Student: The target is the AbrB/MazE/SpoVT family DNA-binding domain-containing protein from Metabacillus idriensis.

Target sequence: MLRFIKEVKLRKNGQILIPSEVRNEFNLKIGNIVKILSEDNSIILTKDKDLKLENESVISQRGSVSIPIEIRKIKKLSENMIFQMGVDKDRKRIYLVPKL

Starting minibinder: QAKQEIVDRLENDAESEEDIYDQYKDRPGGRKIIEEAFNEYADLIESGKSKSKASDLDLENMADFLEEQGFRNTAKLLRRAVRARKRRRQ

A model of the two together, with the target as the first chain:
Amino acid sequence: MLRFIKEVKLRKNGQILIPSEVRNEFNLKIGNIVKILSEDNSIILTKDKDLKLENESVISQRGSVSIPIEIRKIKKLSENMIFQMGVDKDRKRIYLVPKL
Amino acid sequence: QAKQEIVDRLENDAESEEDIYDQYKDRPGGRKIIEEAFNEYADLIESGKSKSKASDLDLENMADFLEEQGFRNTAKLLRRAVRARKRRRQ
């Protein structure tokens, strides 16, 4: 079950800030690699090391990740778009669901 | 003091601007504390005294966020600080 965290905004260069409480919960540190997956109505962030052909992003000094431009094009994402961020601790996944 | 706590967090790259805003925005005097802390952070960056390793992109996005929350002057100071830092690197 997804637990809602907060709304986050798509910033310049496709950046999304991961709240510190979420980074702490998932043990995500500056410089760690995050895998980025596209679903029908969401974007998923995960540390799953077994995903071998997935887009990656490195967590920046301020705790942000860049959503790869390929995914932004497929999902038709634009700067200032709002996502509802949720977490699924059992699956160890962070979900970004576009807000209307 | 809450202001110095925020400056220390920014200087250590410990928390994002959104984390800090969410923590302080609803406290009595919280918006003023946020404004003063980010002003000091911008000053440290502008003068080259900041310990923060935040990139120019991170700081530009921080400024955009602050402006959206109504901290227009602070956002201008931060953008000015980024420009000063860029000039030092050329």

Tutor: Every structure and change in binding here is a computational prediction, with no measurement behind it.

Student: What does E17D, in the binder's second helix, do?

Tutor: It is predicted to boost binding. Glutamate only grazes target L17 and R62, whereas the shorter aspartate forms a salt bridge with R62. Binder E18 also trades its bridge to target K6 for one to R62, and binder D58 gains hydrogen bonds to the target backbone at Q61 and R62. The benefit may come from this whole rearrangement. D17 is kept.

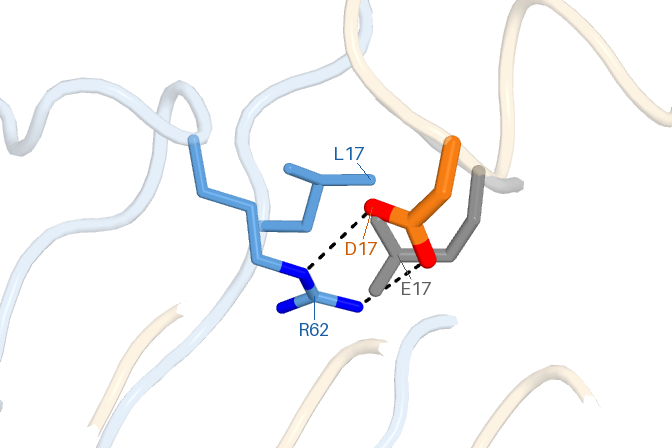
E17D beside target L17 and R62, with the old side chain gray, the new one orange and target residues blue. These views use one predicted model apiece and draw its polar contacts as dashes; some don't hold up in repeat predictions, and the text doesn't count them.

Student: What about D64W, in the fourth helix?

Tutor: The modelled interaction gets much weaker. Binder D64 pairs with target K12, although it also lies near the negative E79. Tryptophan removes the charge and adds a bulky ring, either of which could explain why this candidate cannot be placed reliably on the target.

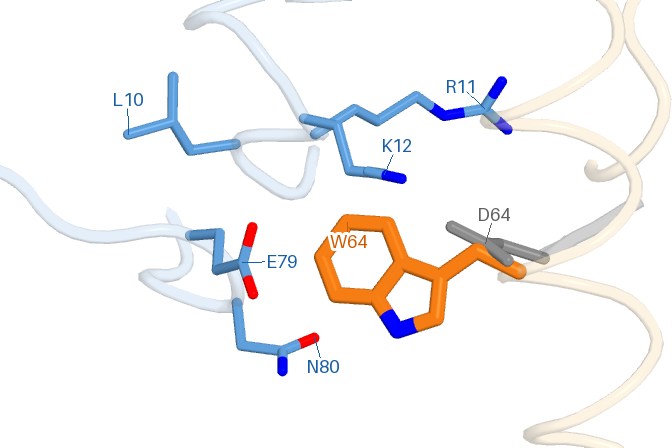
D64W with target L10, R11, K12, E79 and N80.

Student: How does R9L, in the first helix, fare?

Tutor: It is expected to help, and joins D17 in the best design so far. Neither side chain touches the target consistently, so the contacts do not explain the gain.

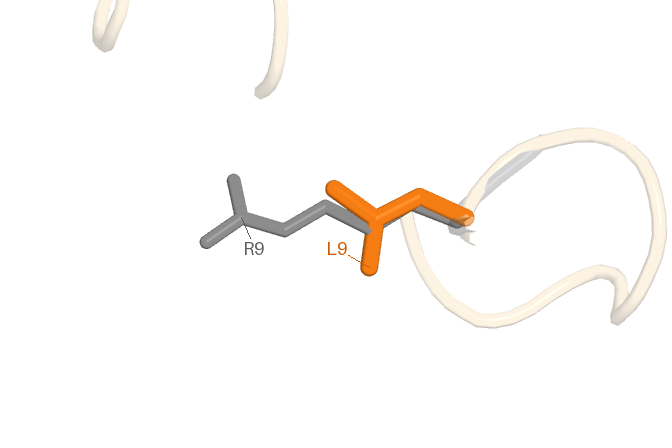
R9L, with no target residue close enough to show.

Student: Suppose D17N is combined with M62Y in the fourth helix.

Tutor: That candidate is predicted to diminish binding sharply. Neutral asparagine merely brushes target R62, and binder E18 loses its bridge to that arginine too. Tyrosine gives up methionine's faint contact with it. R62 instead engages binder L10, D13 and E15, apparently without making up the loss. The missing charge is a plausible cause, but the two substitutions cannot be separated.

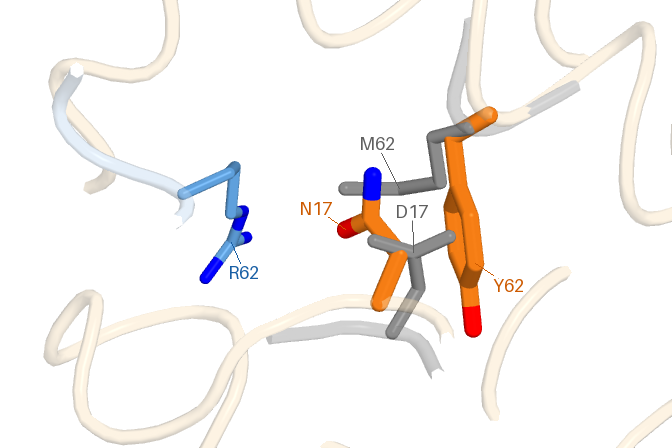
D17N and M62Y with target R62.

Student: And D17E, restoring the original glutamate?

Tutor: This is expected to hurt badly. The design with aspartate bridges to target R62, while this candidate has no dependable bound arrangement. Both residues are acidic, so side-chain length seems to matter. The starting design does dock with glutamate, however, so the contacts leave the size of the drop unexplained.

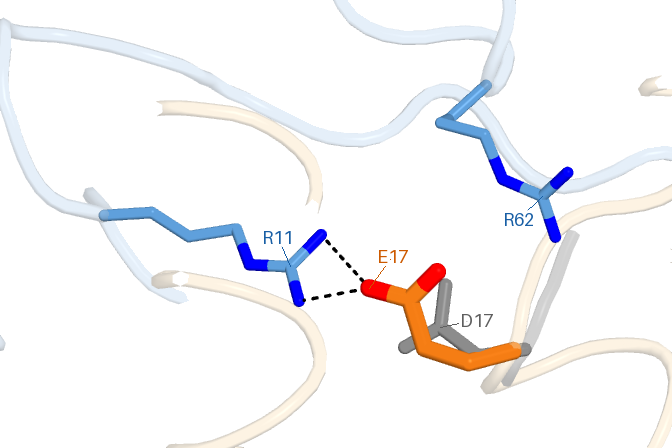
D17E with target R11 and R62.

Student: What happens with F65R, in the fourth helix?

Tutor: The modelled interaction becomes far weaker, and the binder's placement is uncertain. Phenylalanine makes only light contact with target R11 and R62, but an arginine there would probably be repelled by both. Even a position with little contact can have charged neighbours that limit what fits.

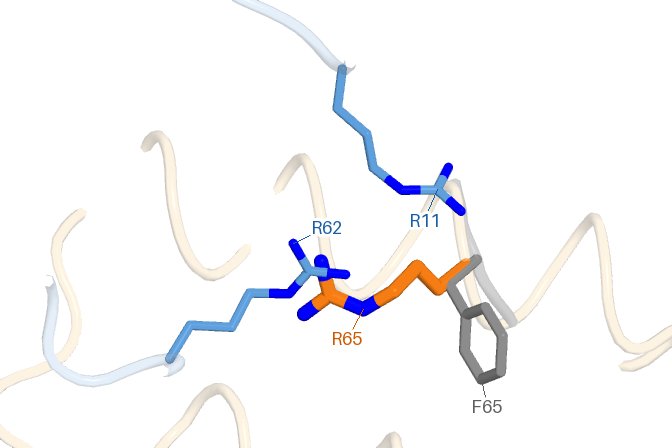
F65R laid onto the earlier design's pose, with target R11 and R62.

Student: And D19L, in the second helix?

Tutor: It is predicted to diminish binding greatly. Binder D19 hydrogen-bonds to the side chain and backbone of target S20 and forms a salt bridge with target R23. Leucine's side chain can do none of this, which may be why no convincing complex emerges.

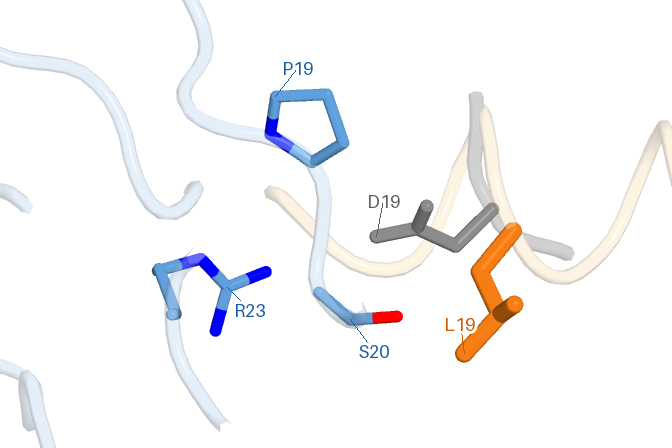
D19L overlaid on the earlier pose, with target P19, S20 and R23.

Student: What do the loop substitutions Q1N and K49R do together?

Tutor: They are predicted to boost binding, and both are carried forward. One swaps an amide for a shorter amide, and the other preserves a positive charge. Neither position has a lasting target contact before or after, so the reason is unclear and neither can take the credit alone.

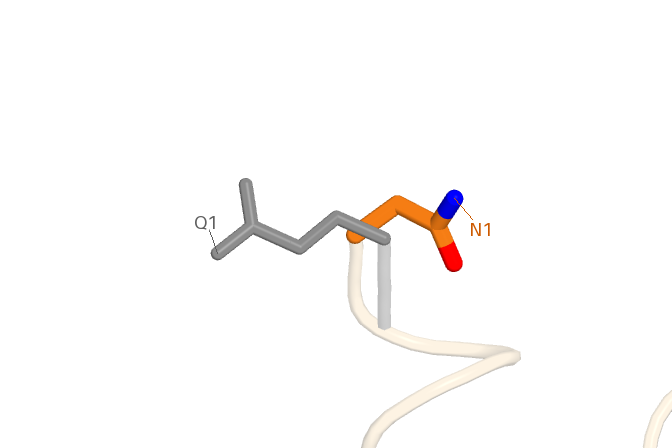
Q1N, with no target residue near enough to draw.

Student: How about E18M, in the second helix?

Tutor: The modelled interaction gets weaker. Binder E18 bridges to target R11 and R62 while resting against L17. Methionine still meets L17 and also reaches target K6 and P19, but that added packing seems a poor exchange for the salt bridges.

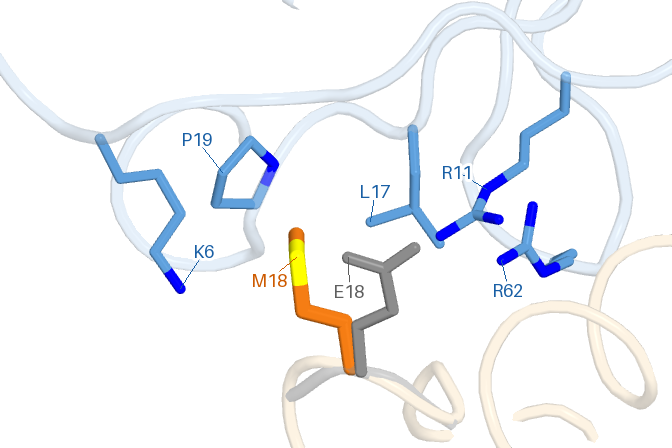
E18M with target K6, R11, L17, P19 and R62.

Student: What about D26N with A54K, both in loops?

Tutor: The pair is expected to help, and this candidate becomes the best design so far. Alanine scarcely reaches target Q61, whereas the longer lysine lies against both Q61 and R62. Binder position 26 makes no stable contact either way. Meanwhile, binder D13 loses its packing against target Q61, and binder D19 its bridge to target R23. Lysine's reach is the visible explanation, though D26N may contribute.

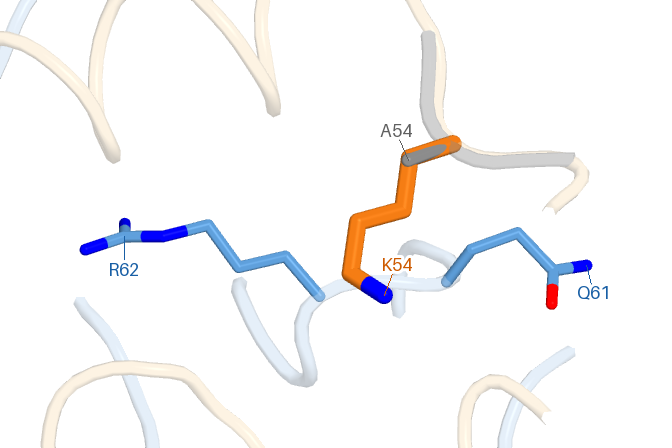
A54K with target Q61 and R62.

Student: And D13T with E15Y, in the loop after the first helix?

Tutor: Together they are expected to hurt considerably. Binder D13 lightly touches target I30 and Q61, and binder E15 skims target S20, while neither replacement holds a contact. The binder also shifts, so its D19 no longer rests against target S20, nor its E68 against target K9. The cost may therefore come from disturbing other parts of the interface.

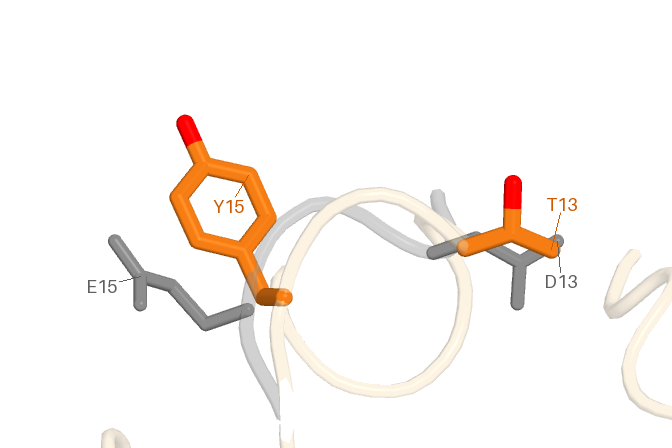
D13T and E15Y, with the old binder laid onto the new pose and no target residue close enough to show.

Student: What does E18Q do?

Tutor: It is predicted to diminish binding. Glutamine keeps the contact with target L17 but lacks the bridges to R11 and R62. Binder K54 and E68 lose packing against target R62 and K9, respectively, although binder D19 regains its bridge to target R23. Glutamine is nearly the same shape as glutamate, so this result, alongside E18M, suggests that the charge matters.

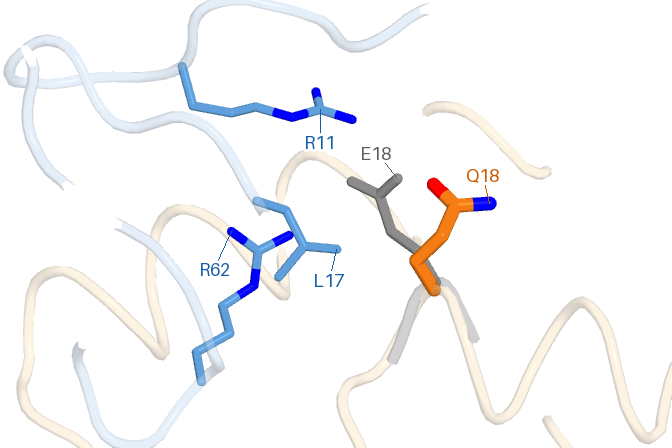
E18Q with target R11, L17 and R62.

Student: Suppose D22Y in the second helix comes with E68A in the fourth.

Tutor: The modelled interaction is much weaker, with no trustworthy docking arrangement. In the best design so far, D22 pairs with target K6, and E68 with target K9 and R11. Both replacements remove an acid facing a positive patch, though their separate costs are unknown.

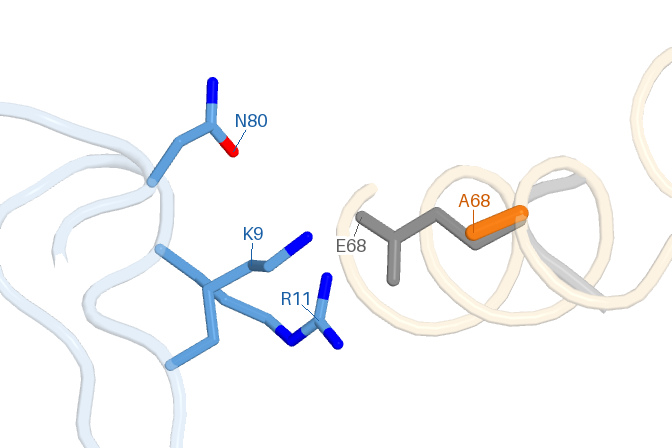
E68A superimposed on the earlier pose, with target K9, R11 and N80.

Student: How does D17K with F65V fare?

Tutor: This candidate is expected to hurt severely, and its position on the target is unresolved. Lysine puts a positive charge where aspartate pairs with target R62, and valine removes the ring lying near target R11 and R62. Repulsion would fit the other results at binder position 17, but F65V may share the blame.

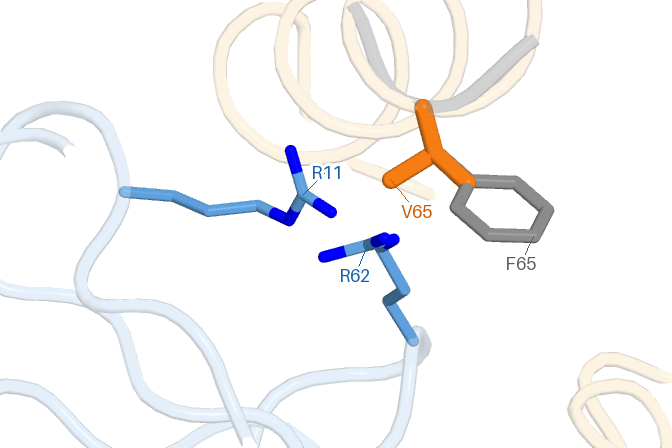
F65V placed on the earlier pose, with target R11 and R62.

Student: What about the loop substitution E15L?

Tutor: Predicted binding is essentially unchanged, so E15 stays. Both side chains only graze target S20, and the return of the bridge between binder D19 and target R23 brings no clear gain. The charge at binder position 15 appears dispensable.

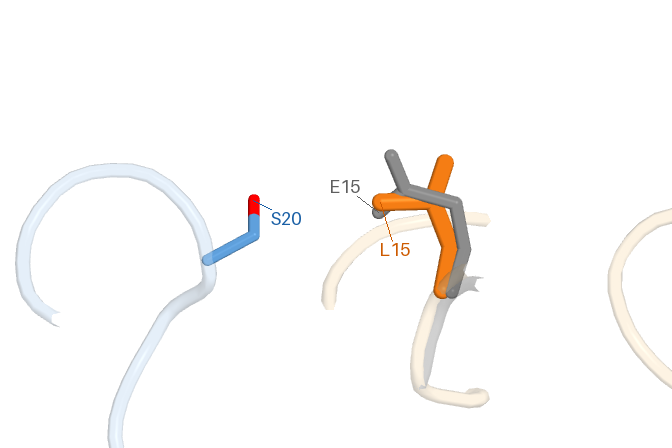
E15L with target S20.

Student: And K54S?

Tutor: The modelled interaction weakens greatly. Serine hydrogen-bonds to target R62, replacing lysine's packing against Q61 and R62. Binder L10 and D13 pick up contacts with R62, and D13 with Q61, but binder D17 and E18 both lose their bridges to R62. As with D17N and M62Y, the arginine changes partners, and the exchange appears costly.

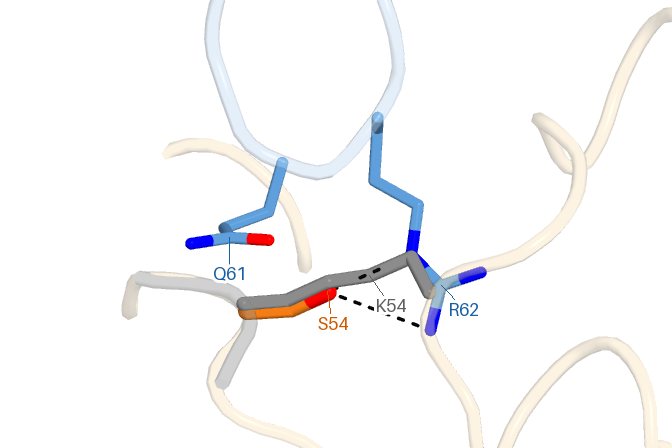
K54S with target Q61 and R62.

Student: Which design is best overall?

Tutor: The one carrying Q1N, R9L, E17D, D26N, K49R and A54K. Its modelled interaction is far stronger than the starting design's, and its interface is predicted with confidence.

Final sequence: NAKQEIVDLLENDAESDEDIYDQYKNRPGGRKIIEEAFNEYADLIESGRSKSKKSDLDLENMADFLEEQGFRNTAKLLRRAVRARKRRRQ

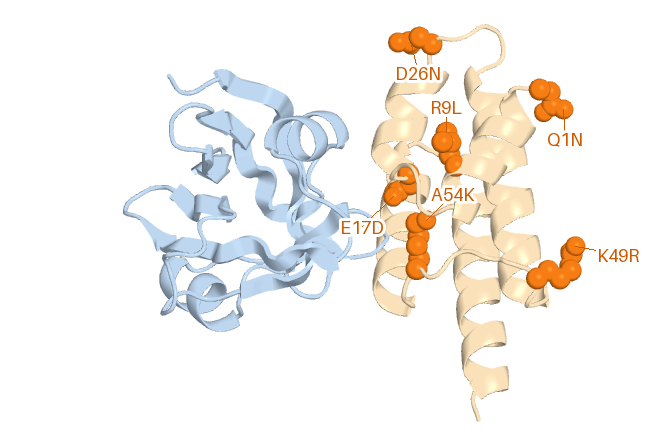
The whole final complex, with the target pale blue, the binder pale orange and side chains that differ from the start as orange spheres.

Student: What does this target want from a binder?

Tutor: The predictions favor acidic side chains facing the target's lysines and arginines. On the binder's second helix, that means a short aspartate at 17 for target R62, glutamate at 18 for R11 and R62, and probably an acid at 22 for K6. Aspartate at 19 supplies hydrogen bonds to target S20.

On the fourth helix, they favor D64 facing target K12 and probably E68 facing target K9 and R11, with phenylalanine retained at 65. In the preceding loop, lysine at 54 offers a long side chain to lie against target Q61 and R62. Binder S16, K53 and L57 add packing, and D58 and N61 add hydrogen bonds, though no candidate tests them.

The predictions disfavor neutralizing the bridging acids, placing a positive charge at binder position 65 or probably 17, and making loop substitutions that shift the binder or draw target R62 away from binder D17 and E18.